Student: What is the target, and how does the starting design sit on it? Here are the sequences.

Target: MKNYMQSANDYYRHFIQPRDFIEFQSGFFLSEGIFRISGETQCQWLLQIICFQQKESGVQLVEFWKLKRKEGLEYQLQCKDSSGTVLFENTFISPDFLFNEITIWKIGSYLILPAEYNEFVKLIKNDTANHTFKSMDDIKTKLN

Starting binder: QKFDDYKVEGYLLKKDGKEIWYVIPVSHPEFKEFKKEILKKAKKEKYELEIYLLTGKGMYKLLH

Modelled complex:
């Protein structure tokens, strides 16, 4: 019988500095925290699914992705917008994920951990000429 | 570097308007056994099946 840890976000809550973004597929960017957690917890496939769904459903400003274990190797993956509307929901069977759940936030084309949000907002708002975070003008005015 | 070496096969089983994904790393010690059981389930329960290769560079539908 395999014991699963409850939350990947809680286990990796020390990732609060969203620096050194890594380009992932053309047009998407991962925080260092997302890059590390995906490899260490065997959920790299989840990043592919998130990016694939974006190419199919068009541009969203903010998306909240949650993978949650239902039982055994079966998970529900759900995406909600800032209003709580479900944009995507599907069942995934994965043999290797170590946790009962993980939450990933997509803000524009950037994937971050929830714990990275406050520092990410600071970086975005301080990027006055979109020098680092191009095409973020609409999102900058809506972030807290 | 590590994303360039990352390879997962995704199996999308479709039936009666519902979808189930199986995602199995190619490097998994039991990859062949998982693949066999997924293909068996799809055939036995008459799912439509799509197979994808998930890599660090993209997600590619495979012919089968």
């Amino acid at each position: 019988m395999k014991n699963y840890m409850q939350s990947a976000n809680d286990y990796y809550r020390h990732f609060i500095q969203p620096r050194d973004f890594i380009e992932f597929q053309s047009g998407f960017f991962l925080s260092e925290g997302i890059f590390r957690i995906s490899g260490e917890t065997q959920c790299q496939w989840l990043l592919q699914i998130i990016c694939f769904q974006q190419k199919e459903s068009g541009v969203q400003l903010v998306e909240f992705w949650k993978l949650k274990r239902k039982e055994g190797l079966e998970y529900q993956l759900q995406c909600k917008d800032s209003s709580g509307t479900v944009l995507f929901e599907n069942t995934f069977i994965s043999p290797d994920f170590l946790f009962n759940e993980i939450t990933i936030w997509k803000i524009g084309s950037y994937l971050i951990l929830p714990a990275e949000y406050n520092e990410f907002v600071k970086l975005i708002k301080n990027d006055t000429a979109n020098h680092t975070f191009k095409s973020m003008d609409d999102i900058k005015t809506k972030l807290n | 570097q590590k994303f360039d070496d990352y390879k997962v096969e995704g199996y999308l089983l479709k039936k009666d308007g519902k979808e189930i994904w199986y995602v199995i790393p190619v490097s998994h010690p039991e990859f062949k056994e998982f693949k066999k059981e997924i293909l068996k389930k799809a055939k036995k329960e008459k799912y439509e099946l799509e197979i994808y290769l998930l890599t660090g560079k993209g997600m590619y539908k495979l012919l089968h």

Tutor: The target is a DUF6876 domain-containing protein from Flavobacteriales. The 64-residue minibinder pairs its second strand with a target strand, through backbone hydrogen bonds from binder W21 and V23 to target T91 and I93. Binder F3 nestles among target F24, L30, F35, Q44 and L47, while binder V8, L54 and M59 cover a helical face bearing target W45, Q48, I49 and F52. All structures and outcomes here are computed predictions about the interface, not measurements.

Student: What does the mutation Y22N do?

Tutor: Binder Y22, on the second strand, rests against target I93. The variant scores below the parent, meaning the best design so far. Asparagine still touches I93, but probably covers its nonpolar surface less well.

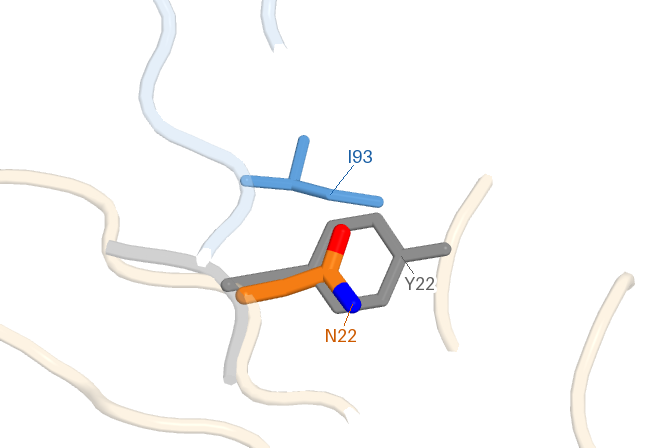
Y22N beside target I93, with the old side chain gray, the new one orange and the target blue. Dashes in these pictures mark polar contacts in a single prediction; only those that persist from model to model count as bonds in the text.

Student: And E19Y, on the same strand?

Tutor: Binder E19 hydrogen-bonds to target N90. Tyrosine brings a large predicted loss. The binder can no longer be placed reliably, so a poor fit of the ring at this polar site is only a guess.

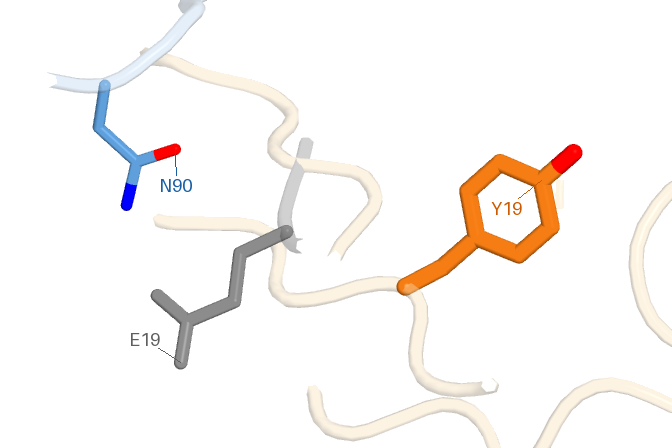
E19Y laid onto the parent's pose, near target N90.

Student: What about D4P?

Tutor: Binder D4, in the opening loop, has no consistent target contact. This trial scores above the parent, and D4P is carried forward. Proline packs against target F35, adding nonpolar contact, and may also stiffen the loop that holds binder F3.

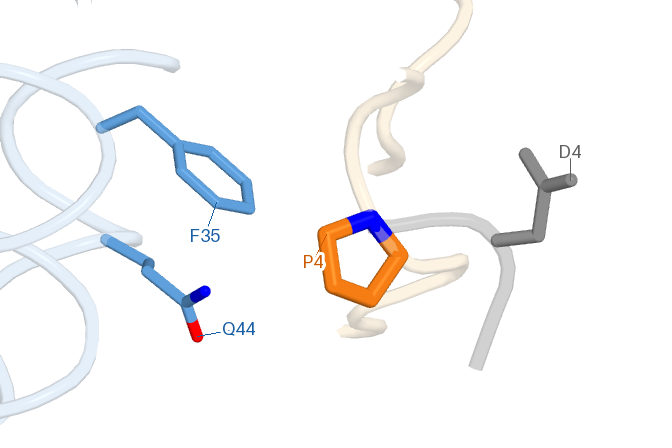
D4P with target F35 and Q44.

Student: How does G56S fare?

Tutor: Binder G56, in a loop, makes a backbone hydrogen bond with target Q25. Serine gives a predicted gain and joins the parent. It only grazes target F24 and Q25, and the backbone bond goes, but binder Y6 now meets target F24 and binder H28 meets target P95. The benefit may therefore be indirect.

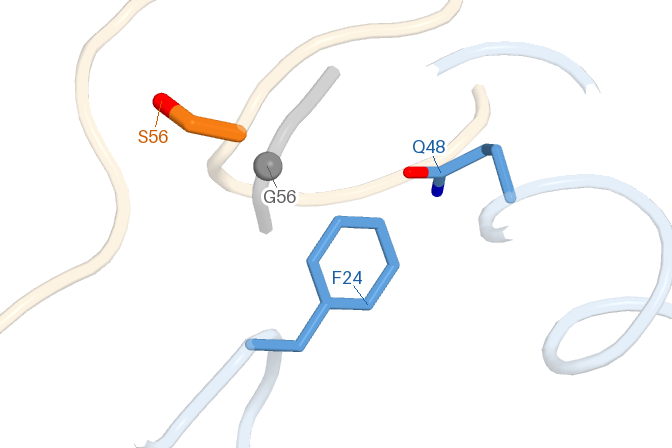
G56S with target F24 and Q48.

Student: What happens with E19L?

Tutor: This replaces the glutamate bonded to target N90, and it scores below the parent. Leucine just brushes target N90 and T91, and its side chain cannot hydrogen-bond. Together with E19Y, this suggests that glutamate's polar contact matters.

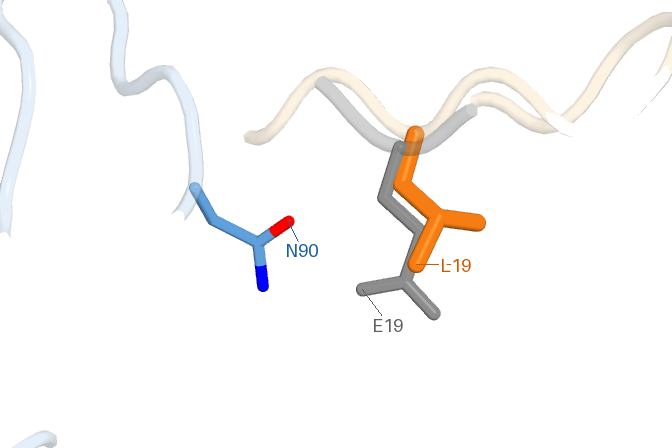
E19L beside target N90.

Student: And W21K?

Tutor: Binder W21 lies against target F92 and pairs its backbone with target T91 and I93. The predicted loss is large. Lysine still touches F92 and bonds to target N90, but the T91 pairing disappears and the binder shifts. The broad ring probably helps hold the paired strands in place.

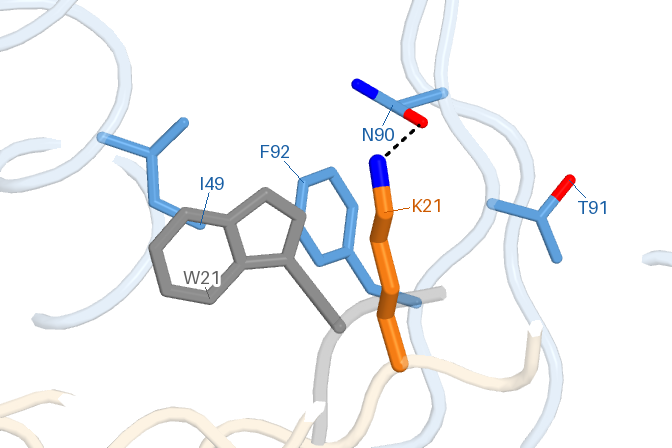
W21K among target I49, N90, T91 and F92.

Student: What does G58D do?

Tutor: Binder G58, on the fourth strand, hydrogen-bonds through its backbone to target Q48. Aspartate scores far below the parent, with no dependable placement of the binder. There may be little room for a side chain, especially a charged one.

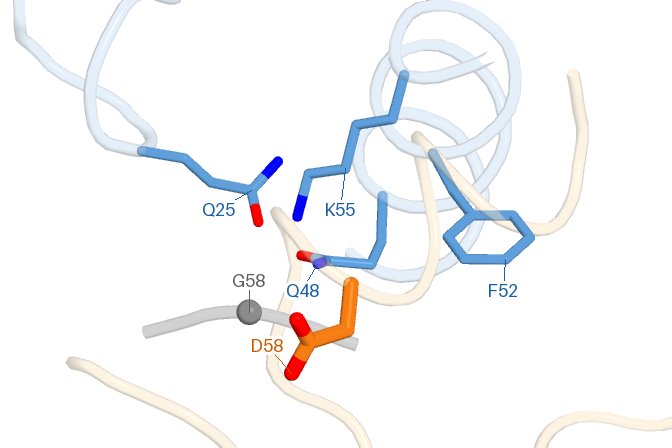
G58D laid onto the parent's pose, with target Q25, Q48, F52 and K55.

Student: Back in the opening loop, what about Y6Q?

Tutor: Binder Y6 contacts target F24 and Q44 and hydrogen-bonds to target Q48. The result is a predicted loss. Glutamine bonds to target Q42 and, through its backbone, Q44, but these bonds apparently cannot replace the ring's packing.

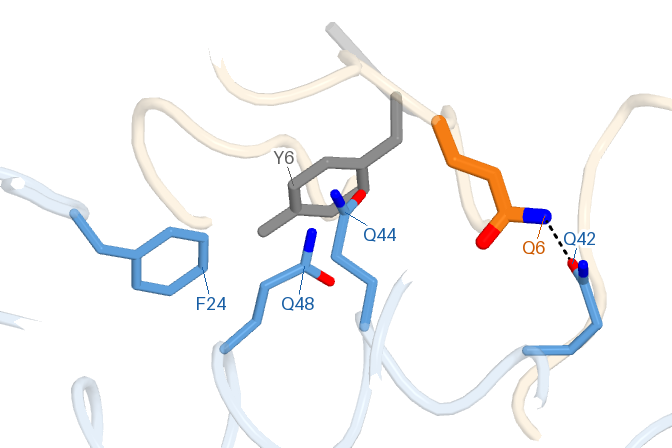
Y6Q with target F24, Q42, Q44 and Q48.

Student: How does Y22L compare with the parent?

Tutor: It replaces the tyrosine resting on target I93, and scores below the parent. Leucine keeps that contact, while binder H28 loses its hydrogen bond to target D96. Since asparagine also falls short, the ring's size or shape may matter beyond being nonpolar.

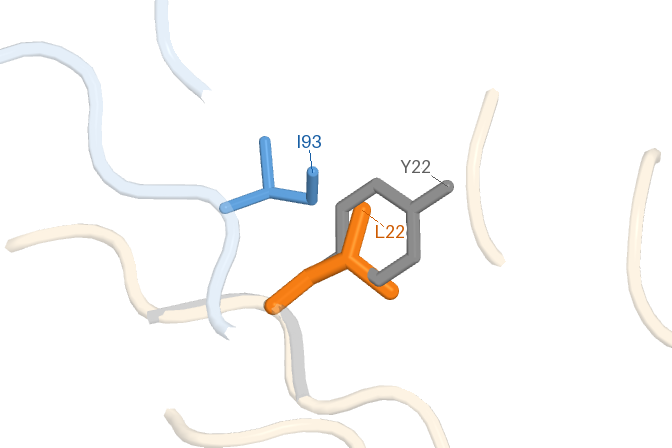
Y22L beside target I93.

Student: And Q1Y, at the start of the chain?

Tutor: Binder Q1 touches target I22. Tyrosine gives a predicted loss. It keeps I22 and reaches target F35, but binder Y6 leaves target F24 and binder L54 leaves target W45. Those changes may outweigh the added contacts, which include new backbone bonds elsewhere.

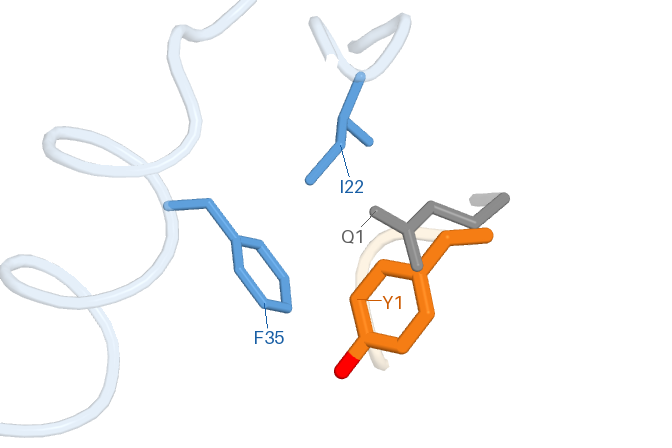
Q1Y with target I22 and F35.

Student: What happens with V23F?

Tutor: Binder V23 sits against target W45 and S94 and pairs its backbone with target I93. The variant scores far below the parent. Its position on the target is uncertain, but a phenyl ring may be too bulky where the target's strand and helix meet.

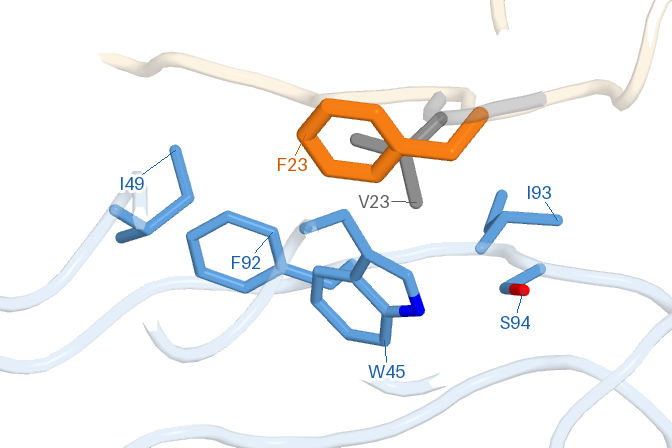
V23F laid onto the parent's pose, among target W45, I49, F92, I93 and S94.

Student: What about Y6N?

Tutor: The binder's tyrosine here touches target F24, Q44 and Q48. Asparagine scores below it. The new residue hydrogen-bonds to Q44 but loses F24, much as glutamine does, which again points to the value of ring packing.

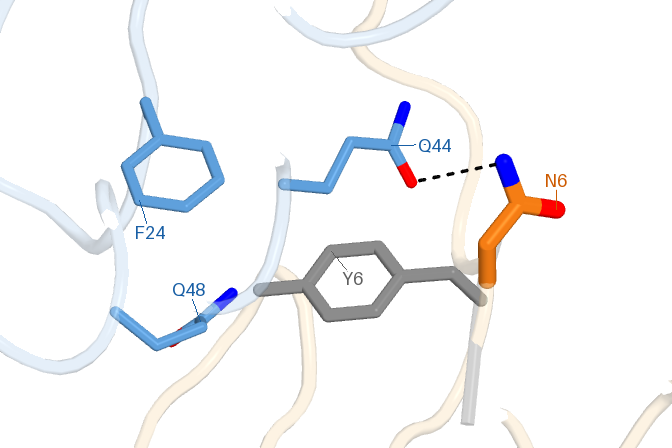
Y6N with target F24, Q44 and Q48.

Student: And L54A, on the third strand?

Tutor: Binder L54 leans on target W45 and Q48. Shortening it brings a predicted loss. Alanine reaches only Q48, probably leaving the nonpolar part of the helix less well covered.

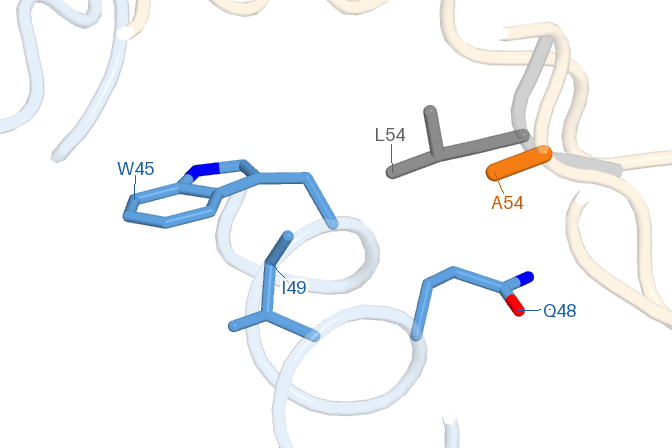
L54A with target W45, Q48 and I49.

Student: How does I24S fare?

Tutor: Binder I24, on the second strand, packs against P95 in a target loop. Serine scores far below the parent. It hardly reaches P95, and a small polar group is likely a poor partner for proline's hydrocarbon ring.

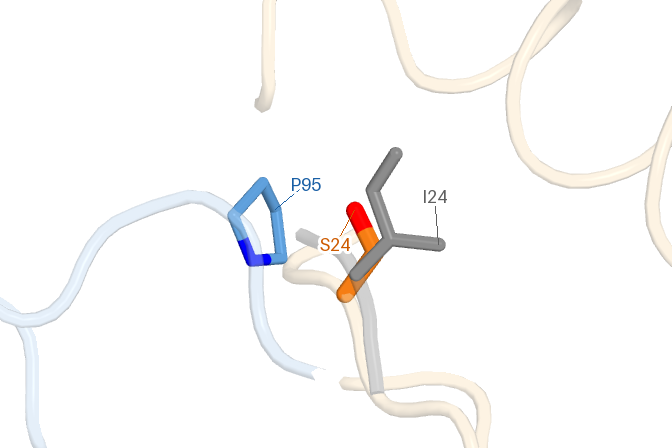
I24S beside target P95.

Student: What does Y6F do?

Tutor: It removes the hydroxyl from binder Y6, which meets target F24 and Q44 and bonds to target Q48. This is a predicted gain, and Y6F is carried forward. Phenylalanine keeps both packing contacts, while Q48 bonds to the backbone of binder T55 instead. Taken with Y6Q and Y6N, this suggests that the ring is the useful part.

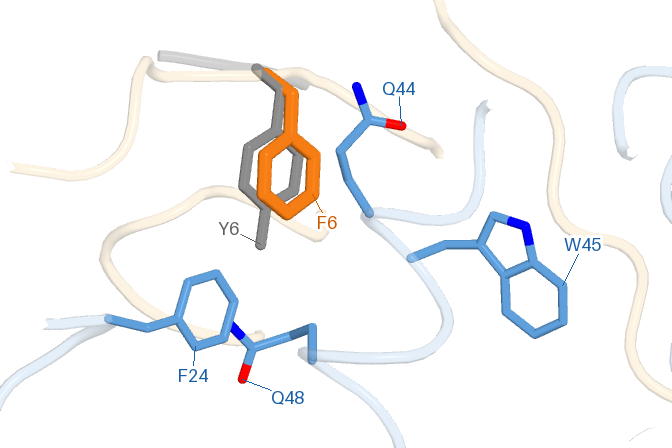
Y6F with target F24, Q44, W45 and Q48.

Student: And V23D?

Tutor: In this parent, binder V23 touches target W45, F92 and S94 and pairs with target I93. Aspartate causes a large predicted loss, and no reliable arrangement emerges. Burying a charge beside aromatic rings is probably costly. With V23F, this suggests a site suited to something compact and nonpolar.

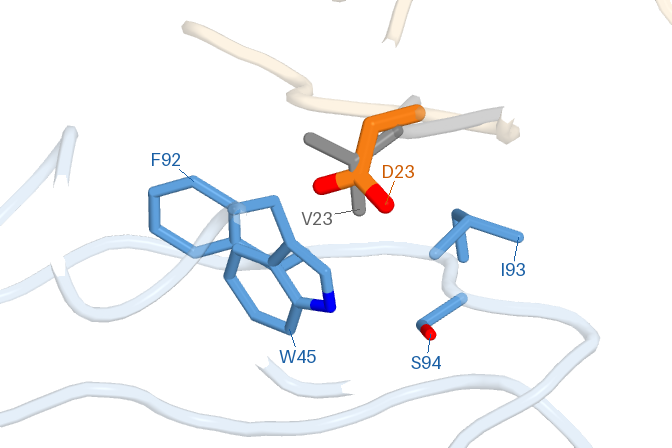
V23D laid onto the parent's pose, among target W45, F92, I93 and S94.

Student: What about I20T?

Tutor: Binder I20, on the second strand, only skims target N90, T91 and I93. Threonine scores about level with the parent and is not kept. It sits more snugly against T91 and I93, but those contacts seem to add little.

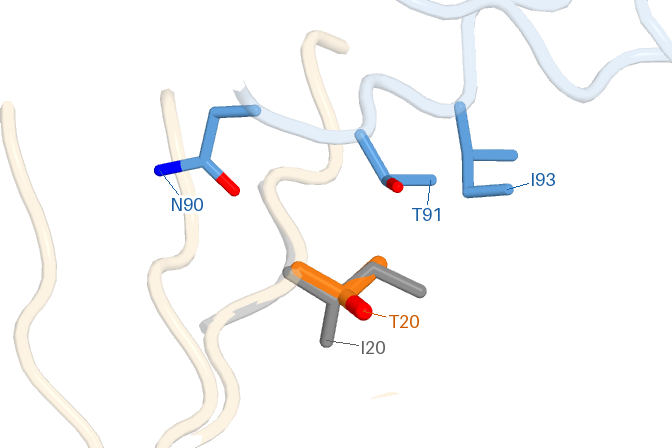
I20T with target N90, T91 and I93.

Student: What happens with P25K?

Tutor: Binder P25, further along that strand, rests against target D96. Lysine scores far below the parent, despite the opposite charge nearby. There is no trustworthy pose to explain why, though proline may be needed to shape the backbone here.

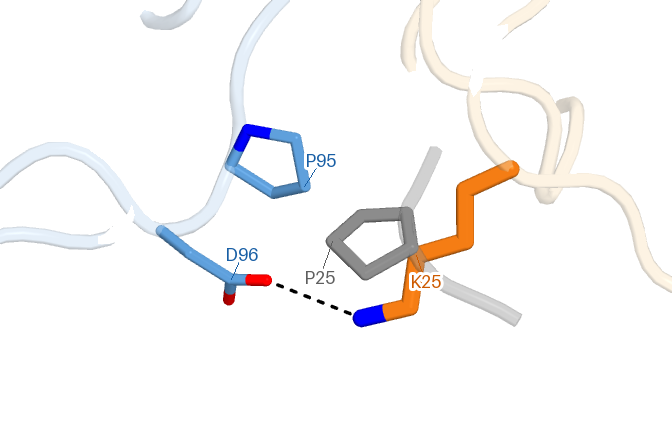
P25K laid onto the parent's pose, near target P95 and D96.

Student: Which design is best overall?

Tutor: The one carrying D4P, G56S and Y6F. It scores far above the start, and its interface is predicted with confidence.

Final binder: QKFPDFKVEGYLLKKDGKEIWYVIPVSHPEFKEFKKEILKKAKKEKYELEIYLLTSKGMYKLLH

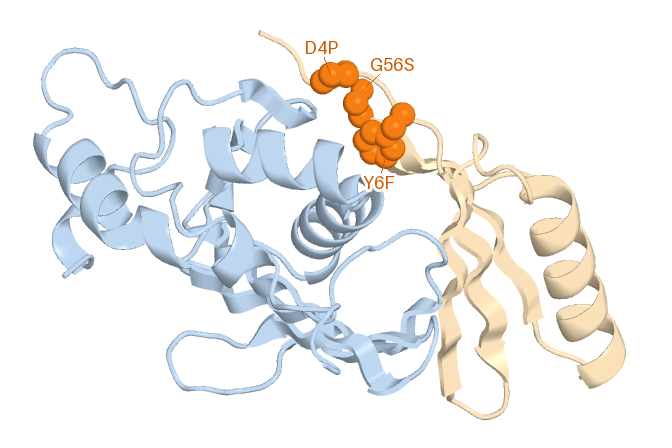
The final complex, with the target pale blue, the binder pale orange and the side chains from D4P, Y6F and G56S as orange spheres.

Student: So what does this target want from a binder?

Tutor: The predictions favor a strand paired with target T91 and I93. Along it, the binder does best with glutamate at 19 for target N90, aromatic rings at 21 and 22 for target F92 and I93, compact valine at 23 for target W45, nonpolar isoleucine at 24 for target P95, and proline at 25.

They also favor a nonpolar loop, with binder F3, P4 and F6 covering the patch around target F24, F35 and Q44, and a side chain as long as leucine at binder 54 against the helix. Binder F3, V8 and M59 are never varied, so their roles rest on modelled contacts alone. Serine is preferred to glycine at binder 56, perhaps indirectly.

On the binder, the predictions argue against bulk or charge at 23, aspartate in place of G58, and trading the packing residues at 6, 21, 22 or 24 for smaller or more polar ones, even where a new hydrogen bond appears.